The target is SOSS complex subunit B homolog isoform X1 from Camelina sativa.

Target sequence: MSDCQGDFSQNKRKMVLLLLKDIVPAAQNNINTRFIILDKARSPAAAKNGENCIALAADETAAVHIQLWGDECEEFEAGDIVKLTNGIFSYVRNSGLILRAGKRGKMEKMGEFTVAFVETPNISEIQWIPDPENPKRYIQSAVVSAYSRIFPPLP

Starting minibinder sequence: QSDARARRVLRLFRRAVRRIERRREAGDGDIEDLAESAERTMNFRFYLFAGSRGRRSRRIFRELLRLFGEIRRIVEELSQ

A model of the two together, with the target as the first chain:
């Protein structure tokens, strides 16, 4: 319905949002996704580079830890539905596997509270190893924890 | 599993109500934005599943009913 080969401009501008379960770490990413923020904590590691927060985010398929940097820490709160464009999911020193906008990406508030979510699996709590057949790709090796160790399920 | 999710949803709902109250008290935003936020908060309840008769589940539902009443009152006031 949407288009044929001759209508590629429509398809090129259509952005497909990844489900959190389908995100894989890589040194360079272009992740477009959407999630609800469930909780946020100030990161002690941010003192030298300005304010830095770690948050628990989720969609209907998985949860993940996200990094909020600078103004993002004040802008986004628990309950916000956020769209991330051109995001990065990779290992960050002192934060572990974390999803972030980086210099090229952007987080935009799209709404509040009306997204189904799960708290397991948390893709930041999965051990990833390079694929033996394609070392530029990662595959899951083990689940370190079913739930976030930073933001465990509420008692 | 379901208890922890219910507590997370309750926490988010509580935050939504407080956010709406703070905005109304501060005179922040226009009435239409505030009413829409209140209606979104009311729709959030579909994430809540209540079939339990346990004391913990009953306390959660009692708190939800109280907060829901506060939001409904705000919506009613804004509809005048």

Every structure here is predicted, and every verdict on binding is computed from those structures rather than measured.

Round 1 gives the binder glutamate in place of Gln1, glutamine in place of both Arg7 and Arg8, and glycine in place of Tyr47. Compared with the parent sequence, here the starting design, this is predicted to reduce affinity. In the parent, Arg7 lies against the target's Leu154 and Pro155, Arg8 forms salt bridges with its Asp39 and Glu119, and Tyr47 rests on its Ala116. The variant cannot be placed reliably, so the cause is unresolved, and the changes are dropped.

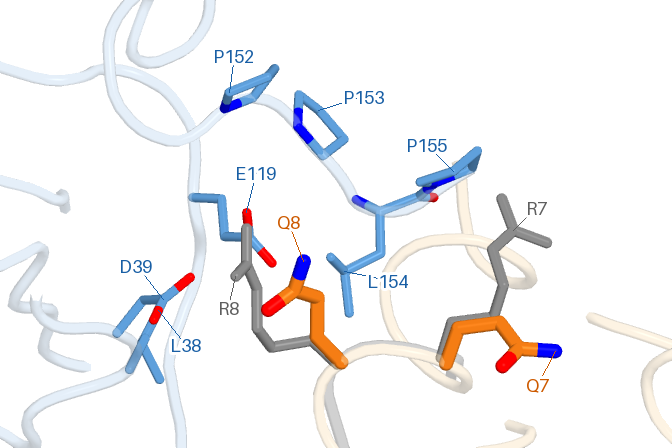
Glutamine in place of Arg7 and Arg8, overlaid on the parent's pose, with old side chains gray, new ones orange and target residues, including Asp39, Glu119 and Leu154, blue. Throughout, dashed lines are the polar contacts of just the one model drawn; a bond that most other predictions lack is treated as absent in the text.

Round 2 swaps in threonine in place of Asp3, tyrosine in place of Arg15 and valine in place of Ala38, leaving a stronger predicted binder. On the first helix, Tyr15 keeps arginine's contact with target Ala78 and adds Phe113, which binder Leu12 gives up. Val38, on the second helix, grazes target Phe113 and Thr114, while Thr3 makes no lasting contact. An aromatic ring plausibly suits this nonpolar patch, though its contribution is not isolated. All three changes carry forward.

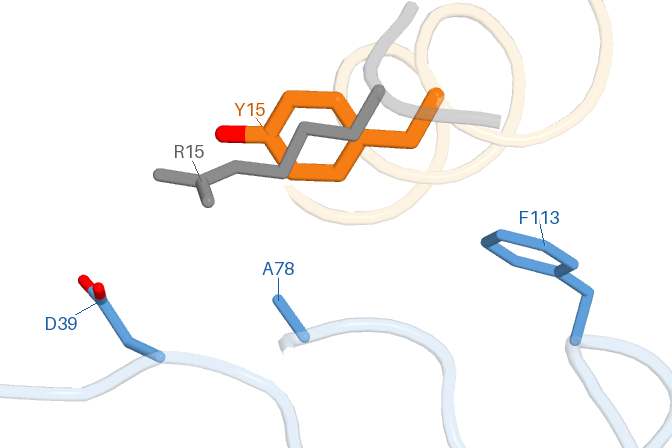
Tyrosine in place of Arg15, with target Asp39, Ala78 and Phe113.

In round 3, glycine in place of Ser37 and glutamine in place of Arg45 raise modelled binding. Gly37 only brushes target Thr114, where serine sat more snugly, and Gln45 just reaches target Ala116 and Phe117, whereas arginine had no steady partner. These light contacts do not explain the gain. Both changes join the parent sequence.

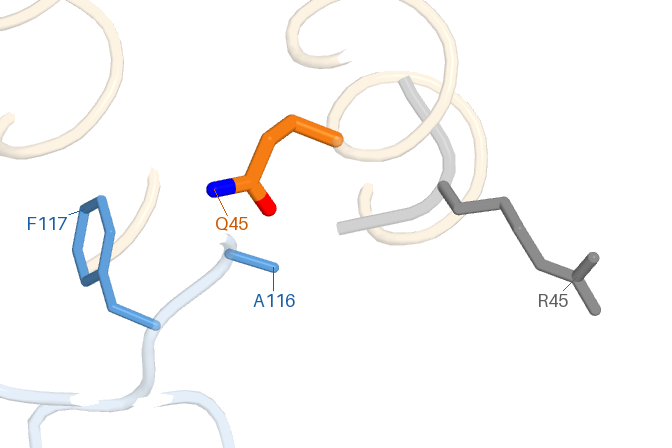
Glutamine in place of Arg45 beside target Ala116 and Phe117, with the old binder overlaid on the new pose.

When round 4 puts serine in place of Gln1, glycine in place of Ala16, lysine in place of Arg19 and arginine in place of Tyr47, predicted affinity falls sharply. Gly16 retains only a trace of alanine's contact with target Phe113, and binder positions 15 and 19 leave that ring, although Leu12 and Leu34 move onto it. Positions 1 and 47 make little or no contact in either design. Disturbed packing around Phe113 is a plausible cause, and the parent sequence stands.

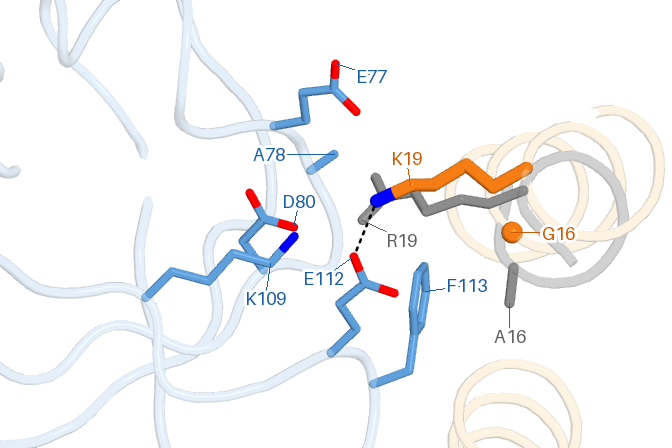
Lysine in place of Arg19 and glycine in place of Ala16, with target Glu77, Asp80, Lys109, Glu112 and Phe113.

Round 5 tries lysine in place of Arg19 alone, and under this change computed affinity moves upward. Arginine formed salt bridges with target Glu77, Asp80 and Glu112 and a hydrogen bond to the Ala78 backbone, but sat near the positive Lys109. Lysine keeps only the Glu112 bridge and the packing against Phe113, and this time stays clear of Lys109. Relief from repulsion may outweigh the lost bonds. Lys19 is kept.

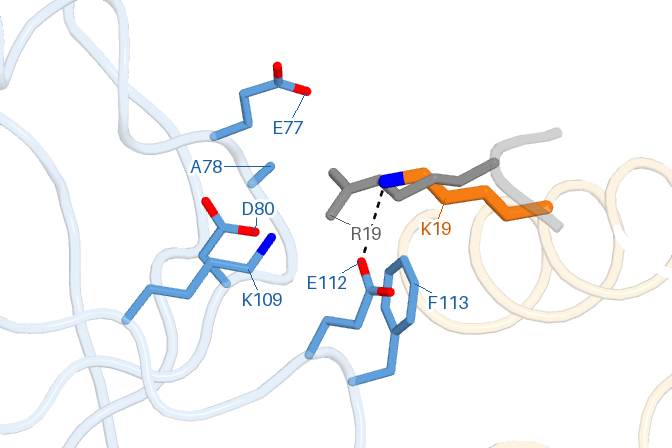
Lysine in place of Arg19, with target Glu77, Asp80, Lys109, Glu112 and Phe113.

Round 6 has leucine in place of Val9, and the variant's predicted binding trails far behind that of the parent sequence. Valine sits against target Phe117, while the leucine variant has no dependable pose. Since both residues are hydrophobic, the likely problem is shape, with leucine too long for the space. Val9 stays.

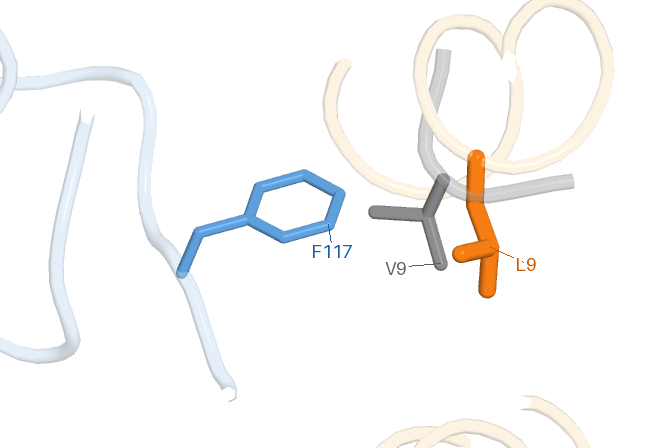
Leucine in place of Val9, with target Phe117.

In round 7, arginine in place of Ala16 is predicted to reduce affinity greatly compared with the parent sequence. Alanine simply rests on target Phe113. Arginine keeps that contact and adds salt bridges to target Glu77, Asp80 and Glu112, but it approaches Lys109, the binder shifts, and its Tyr15 loses Phe113. The new charge pairs apparently cannot pay for fitting a long side chain here, and the change is discarded.

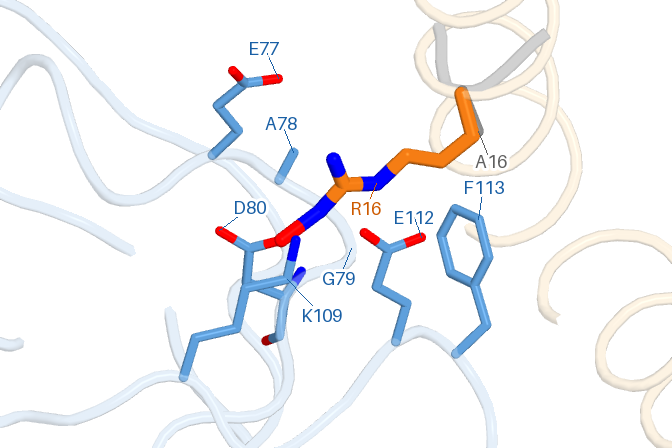
Arginine in place of Ala16 among target Glu77, Asp80, Lys109, Glu112 and Phe113, with the old binder overlaid on the new pose.

Round 8 brings in alanine in place of both Arg5 and Leu34, and asparagine in place of both Arg7 and Thr41, leaving a weaker predicted binder. Thr41 lay along target Thr114, Val115 and Ala116; asparagine instead hydrogen-bonds to the backbone of Phe113 and Val115 and touches Phe117. Asn7 loses packing against target Pro155, while contacts at positions 5 and 34 change little. Lost packing may matter more than added hydrogen bonds, but no single change can be blamed. None is kept.

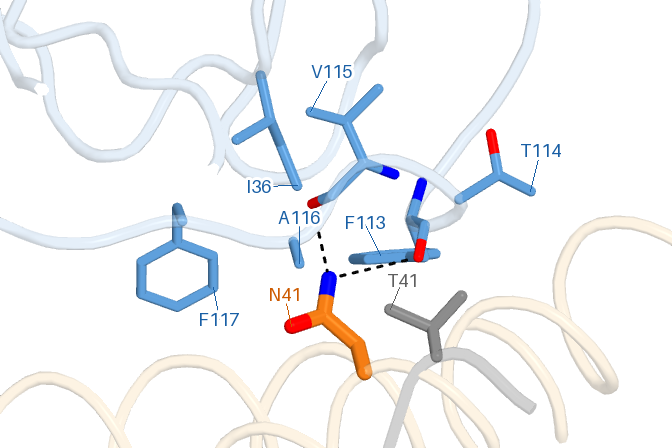
Asparagine in place of Thr41, with target Ile36 and the stretch from Phe113 to Phe117.

In round 9, glutamate in place of Asp30 keeps modelled binding about steady. This binder loop position has no persistent target contact with either residue, and its charge is conserved. The parent sequence retains Asp30.

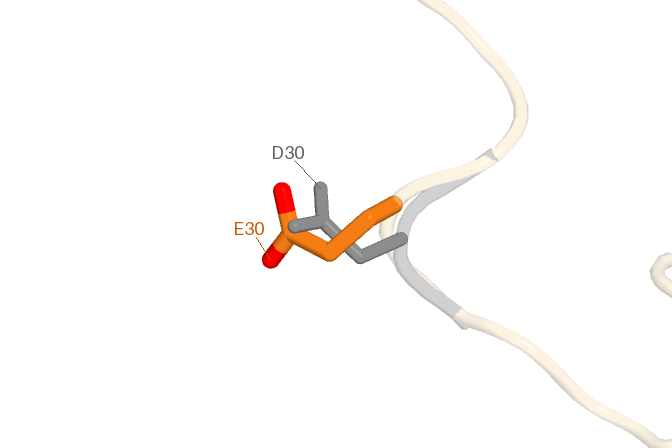
Glutamate in place of Asp30, with no target residue near enough to draw.

When round 10 puts glycine in place of Ala4, proline in place of Arg11, glutamate in place of Leu12 and leucine in place of Phe44, predicted affinity falls steeply. In the parent, Arg11 pairs with target Asp39, Leu12 nestles against target Ile36, Ala78 and Phe117, and Phe44 covers target Glu60 and Ala116. The variant sits differently, with none of the new residues steadily engaged. Proline may disrupt the helix, and glutamate probably suits the nonpolar site poorly. The set is dropped.

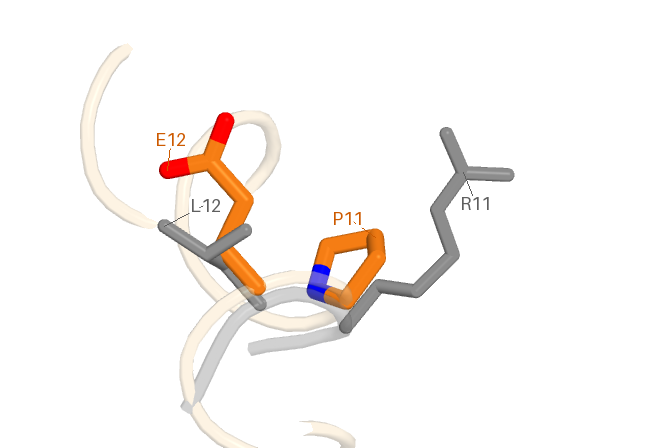
Glutamate in place of Leu12 and proline in place of Arg11, with the old binder overlaid on the new pose and no target residue near enough to draw.

Round 11 introduces phenylalanine in place of Tyr15, leucine in place of Ala16 and tyrosine in place of Thr41, and computed affinity moves far downward. The parent's Tyr15 and Ala16 meet target Phe113, and its Thr41 lies along the next three target residues. No trustworthy pose emerges for the variant, so crowding by the larger residues at 16 and 41 is only an inference. The parent sequence is unchanged.

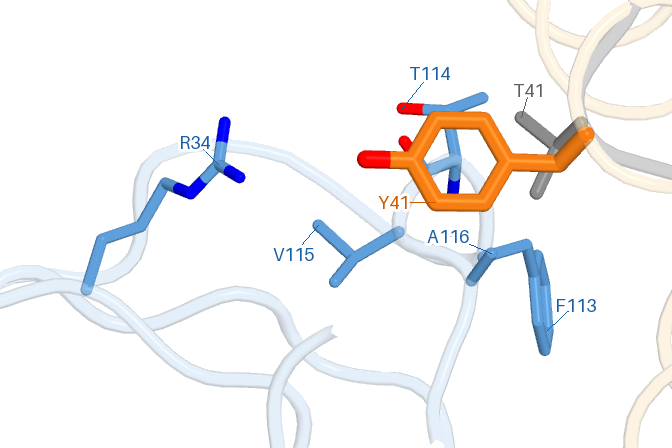
Tyrosine in place of Thr41, overlaid on the parent's pose, with target Arg34 and Phe113 through Ala116.

Round 12 has aspartate in place of Ala16 and methionine in place of Gln45, and its predicted binding falls far short of the parent's. Asp16 still meets target Phe113 and adds a hydrogen bond to Thr114, but the binder shifts and its Tyr15 comes off Phe113, as in round 7. Met45 loses glutamine's contact with target Ala116 and its hydrogen bond to the Phe117 backbone. Either change could be costly, and neither is retained.

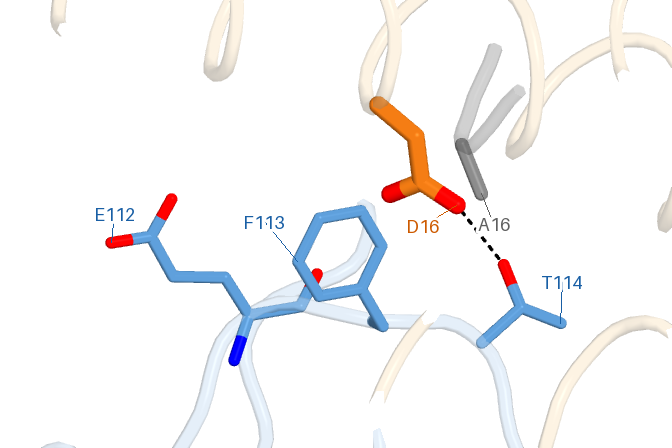
Aspartate in place of Ala16, with target Glu112, Phe113 and Thr114.

In round 13, phenylalanine in place of Tyr15 is predicted to roughly preserve the affinity of the parent sequence. Either ring lies against target Phe113, so the hydroxyl appears dispensable. This also points to the other two changes as the likelier trouble in round 11. Tyr15 remains.

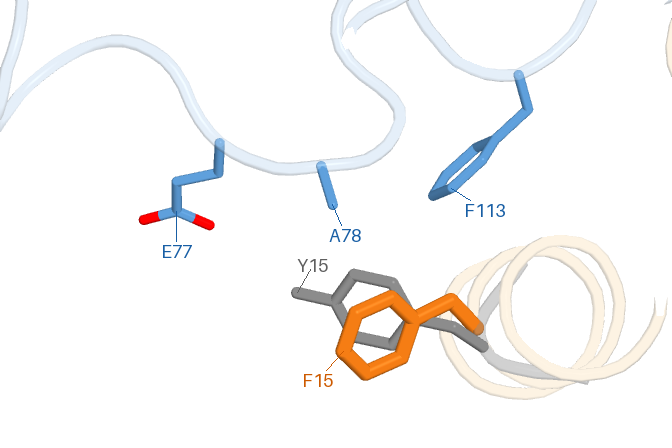
Phenylalanine in place of Tyr15, with target Glu77, Ala78 and Phe113.

Round 14 swaps in tyrosine in place of Arg5, leucine in place of Arg23 and lysine in place of Gln45, leaving a much weaker predicted binder. Position 5 moves from target Tyr147 to Phe117, and Leu23 cannot keep arginine's salt bridge with target Glu112. Lys45 loses the hydrogen bond to the target backbone, while binder Thr41 and Phe44 both release target Ala116. The cost may be spread over both helices, and all three changes are set aside.

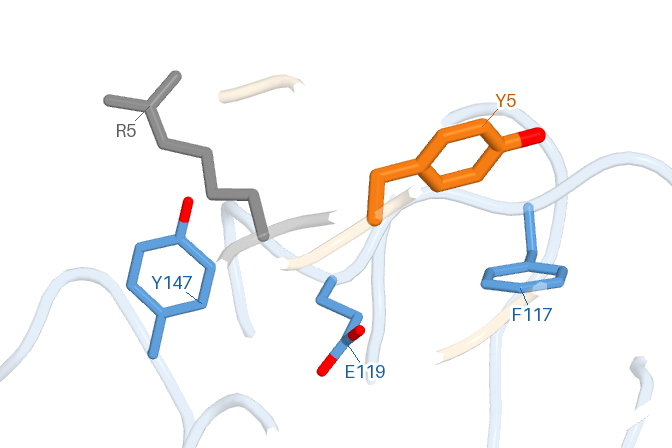
Tyrosine in place of Arg5, with target Phe117, Glu119 and Tyr147.

In round 15, glutamate in place of Arg7 and leucine in place of both Arg8 and Tyr15 keep modelled binding about level. Glu7 holds target Leu154 but loses Pro155, and Leu8 gives up the salt bridges to target Asp39 and Glu119 while still touching Leu38 and Glu119. Leu15 stays on target Phe113, and binder Leu12 gains target Leu38 and Phe113. Added nonpolar packing may offset the lost polar bonds. The parent sequence stands.

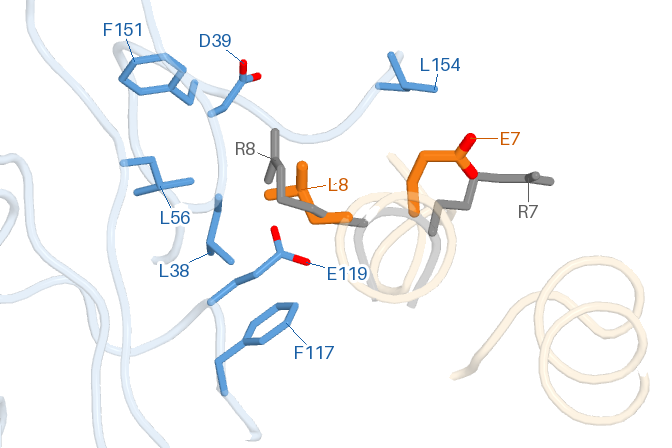
Leucine in place of Arg8 and glutamate in place of Arg7, with target residues including Leu38, Asp39, Glu119 and Leu154.

When round 16 puts glycine in place of Ala16 alone, predicted affinity falls sharply. The methyl group that rested on target Phe113 is gone, and the binder can no longer be placed with confidence. Glycine probably both leaves a gap and loosens the helix, which could also account for much of the loss in round 4. Ala16 is retained.

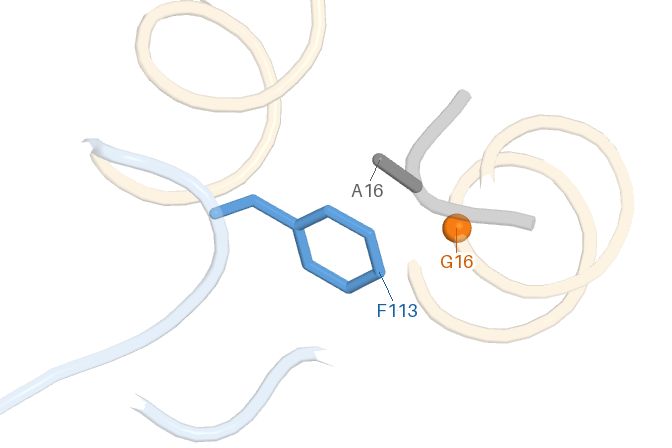
Glycine in place of Ala16, with target Phe113.

Round 17 introduces methionine in place of Arg7, phenylalanine in place of Arg11 and glutamate in place of Ala16, and computed affinity moves steeply downward. In the parent, both arginines touch target Leu154, and Arg11 pairs with target Asp39, as phenylalanine cannot. There is no reliable pose to inspect, but earlier rounds make the replacement of Ala16 against target Phe113 a reasonable suspect. Nothing carries forward.

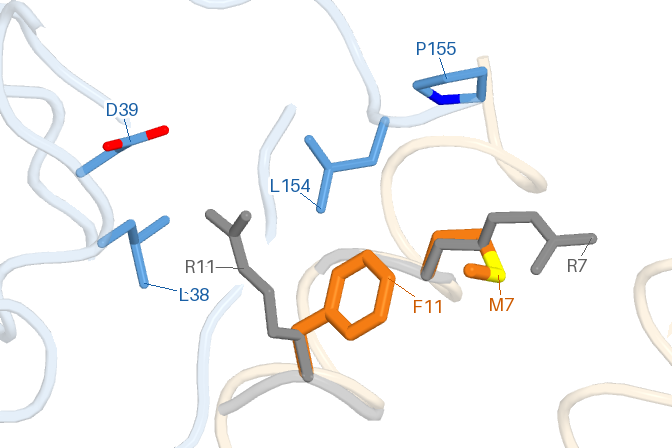
Phenylalanine in place of Arg11 and methionine in place of Arg7, overlaid on the parent's pose, with target Leu38, Asp39, Leu154 and Pro155.

Round 18 has serine in place of Gln1, valine in place of Ala4 and glutamate in place of both Arg7 and Arg72, and its predicted binding surpasses that of the parent sequence. Glu7 lies against target Leu154 and Pro155 without arginine's hydrogen bond, and position 4 now skims target Tyr147 instead of Pro153 and Leu154. Ser1 and Glu72 have no steady partners. The binder's unchanged Arg5 gains backbone-mediated hydrogen bonds with target Tyr147 and Leu154 and contact with Pro153. A better-seated N-terminal loop may explain the gain, though no one change earns the credit. All four are kept.

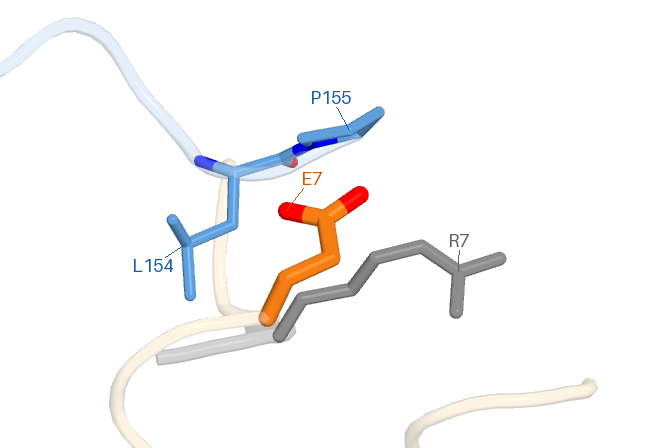
Glutamate in place of Arg7, with target Leu154 and Pro155.

The round 18 variant is the best design overall, with a confidently modelled interface and far better predicted binding than the start. It combines the changes from rounds 2, 3, 5 and 18.

Final sequence: SSTVRAERVLRLFRYAVRKIERRREAGDGDIEDLAEGVERTMNFQFYLFAGSRGRRSRRIFRELLRLFGEIERIVEELSQ

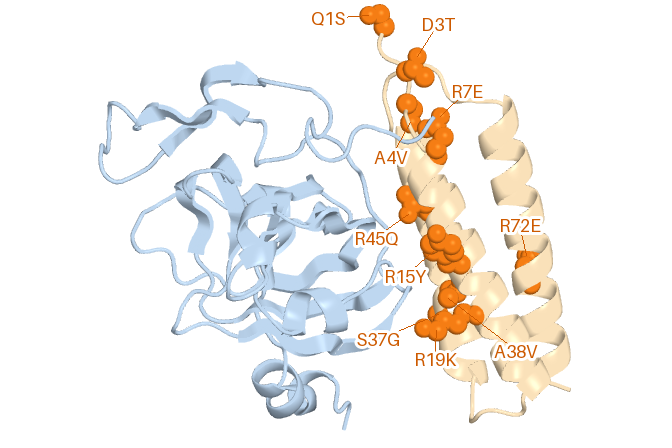
The whole final complex, with the target pale blue, the binder pale orange and side chains that differ from the start as orange spheres.

The predictions favor a binder whose first helix fits closely around target Phe113 and Phe117. Alanine at binder position 16 and valine at 9 are the clearest preferences, each supported by single changes. Leu12 supplies nonpolar packing between them, and position 15 accepts tyrosine or phenylalanine, or leucine alongside other changes. Lysine is favored over arginine at 19, where it joins Arg23 in pairing with target Glu112. Binder Arg8 and Arg11 meet target Asp39, although Arg8's salt bridges appear replaceable in at least one combination. The target's C-terminal tail is held by binder Arg5 and by position 7, which accommodates either charge.

On the second helix, the favored designs keep Thr41, Phe44, Gln45 and Leu48 around target Ala116, with threonine and glutamine hydrogen-bonding to the target backbone, though none is tested alone. The predictions argue against glycine, bulk or charge at 16 and a longer side chain at 9. More tentatively, they disfavor proline in the first helix, charge at 12 and replacement of Thr41 or Gln45. Extra salt bridges and hydrogen bonds are not expected to help if they disturb the fit around target Phe113.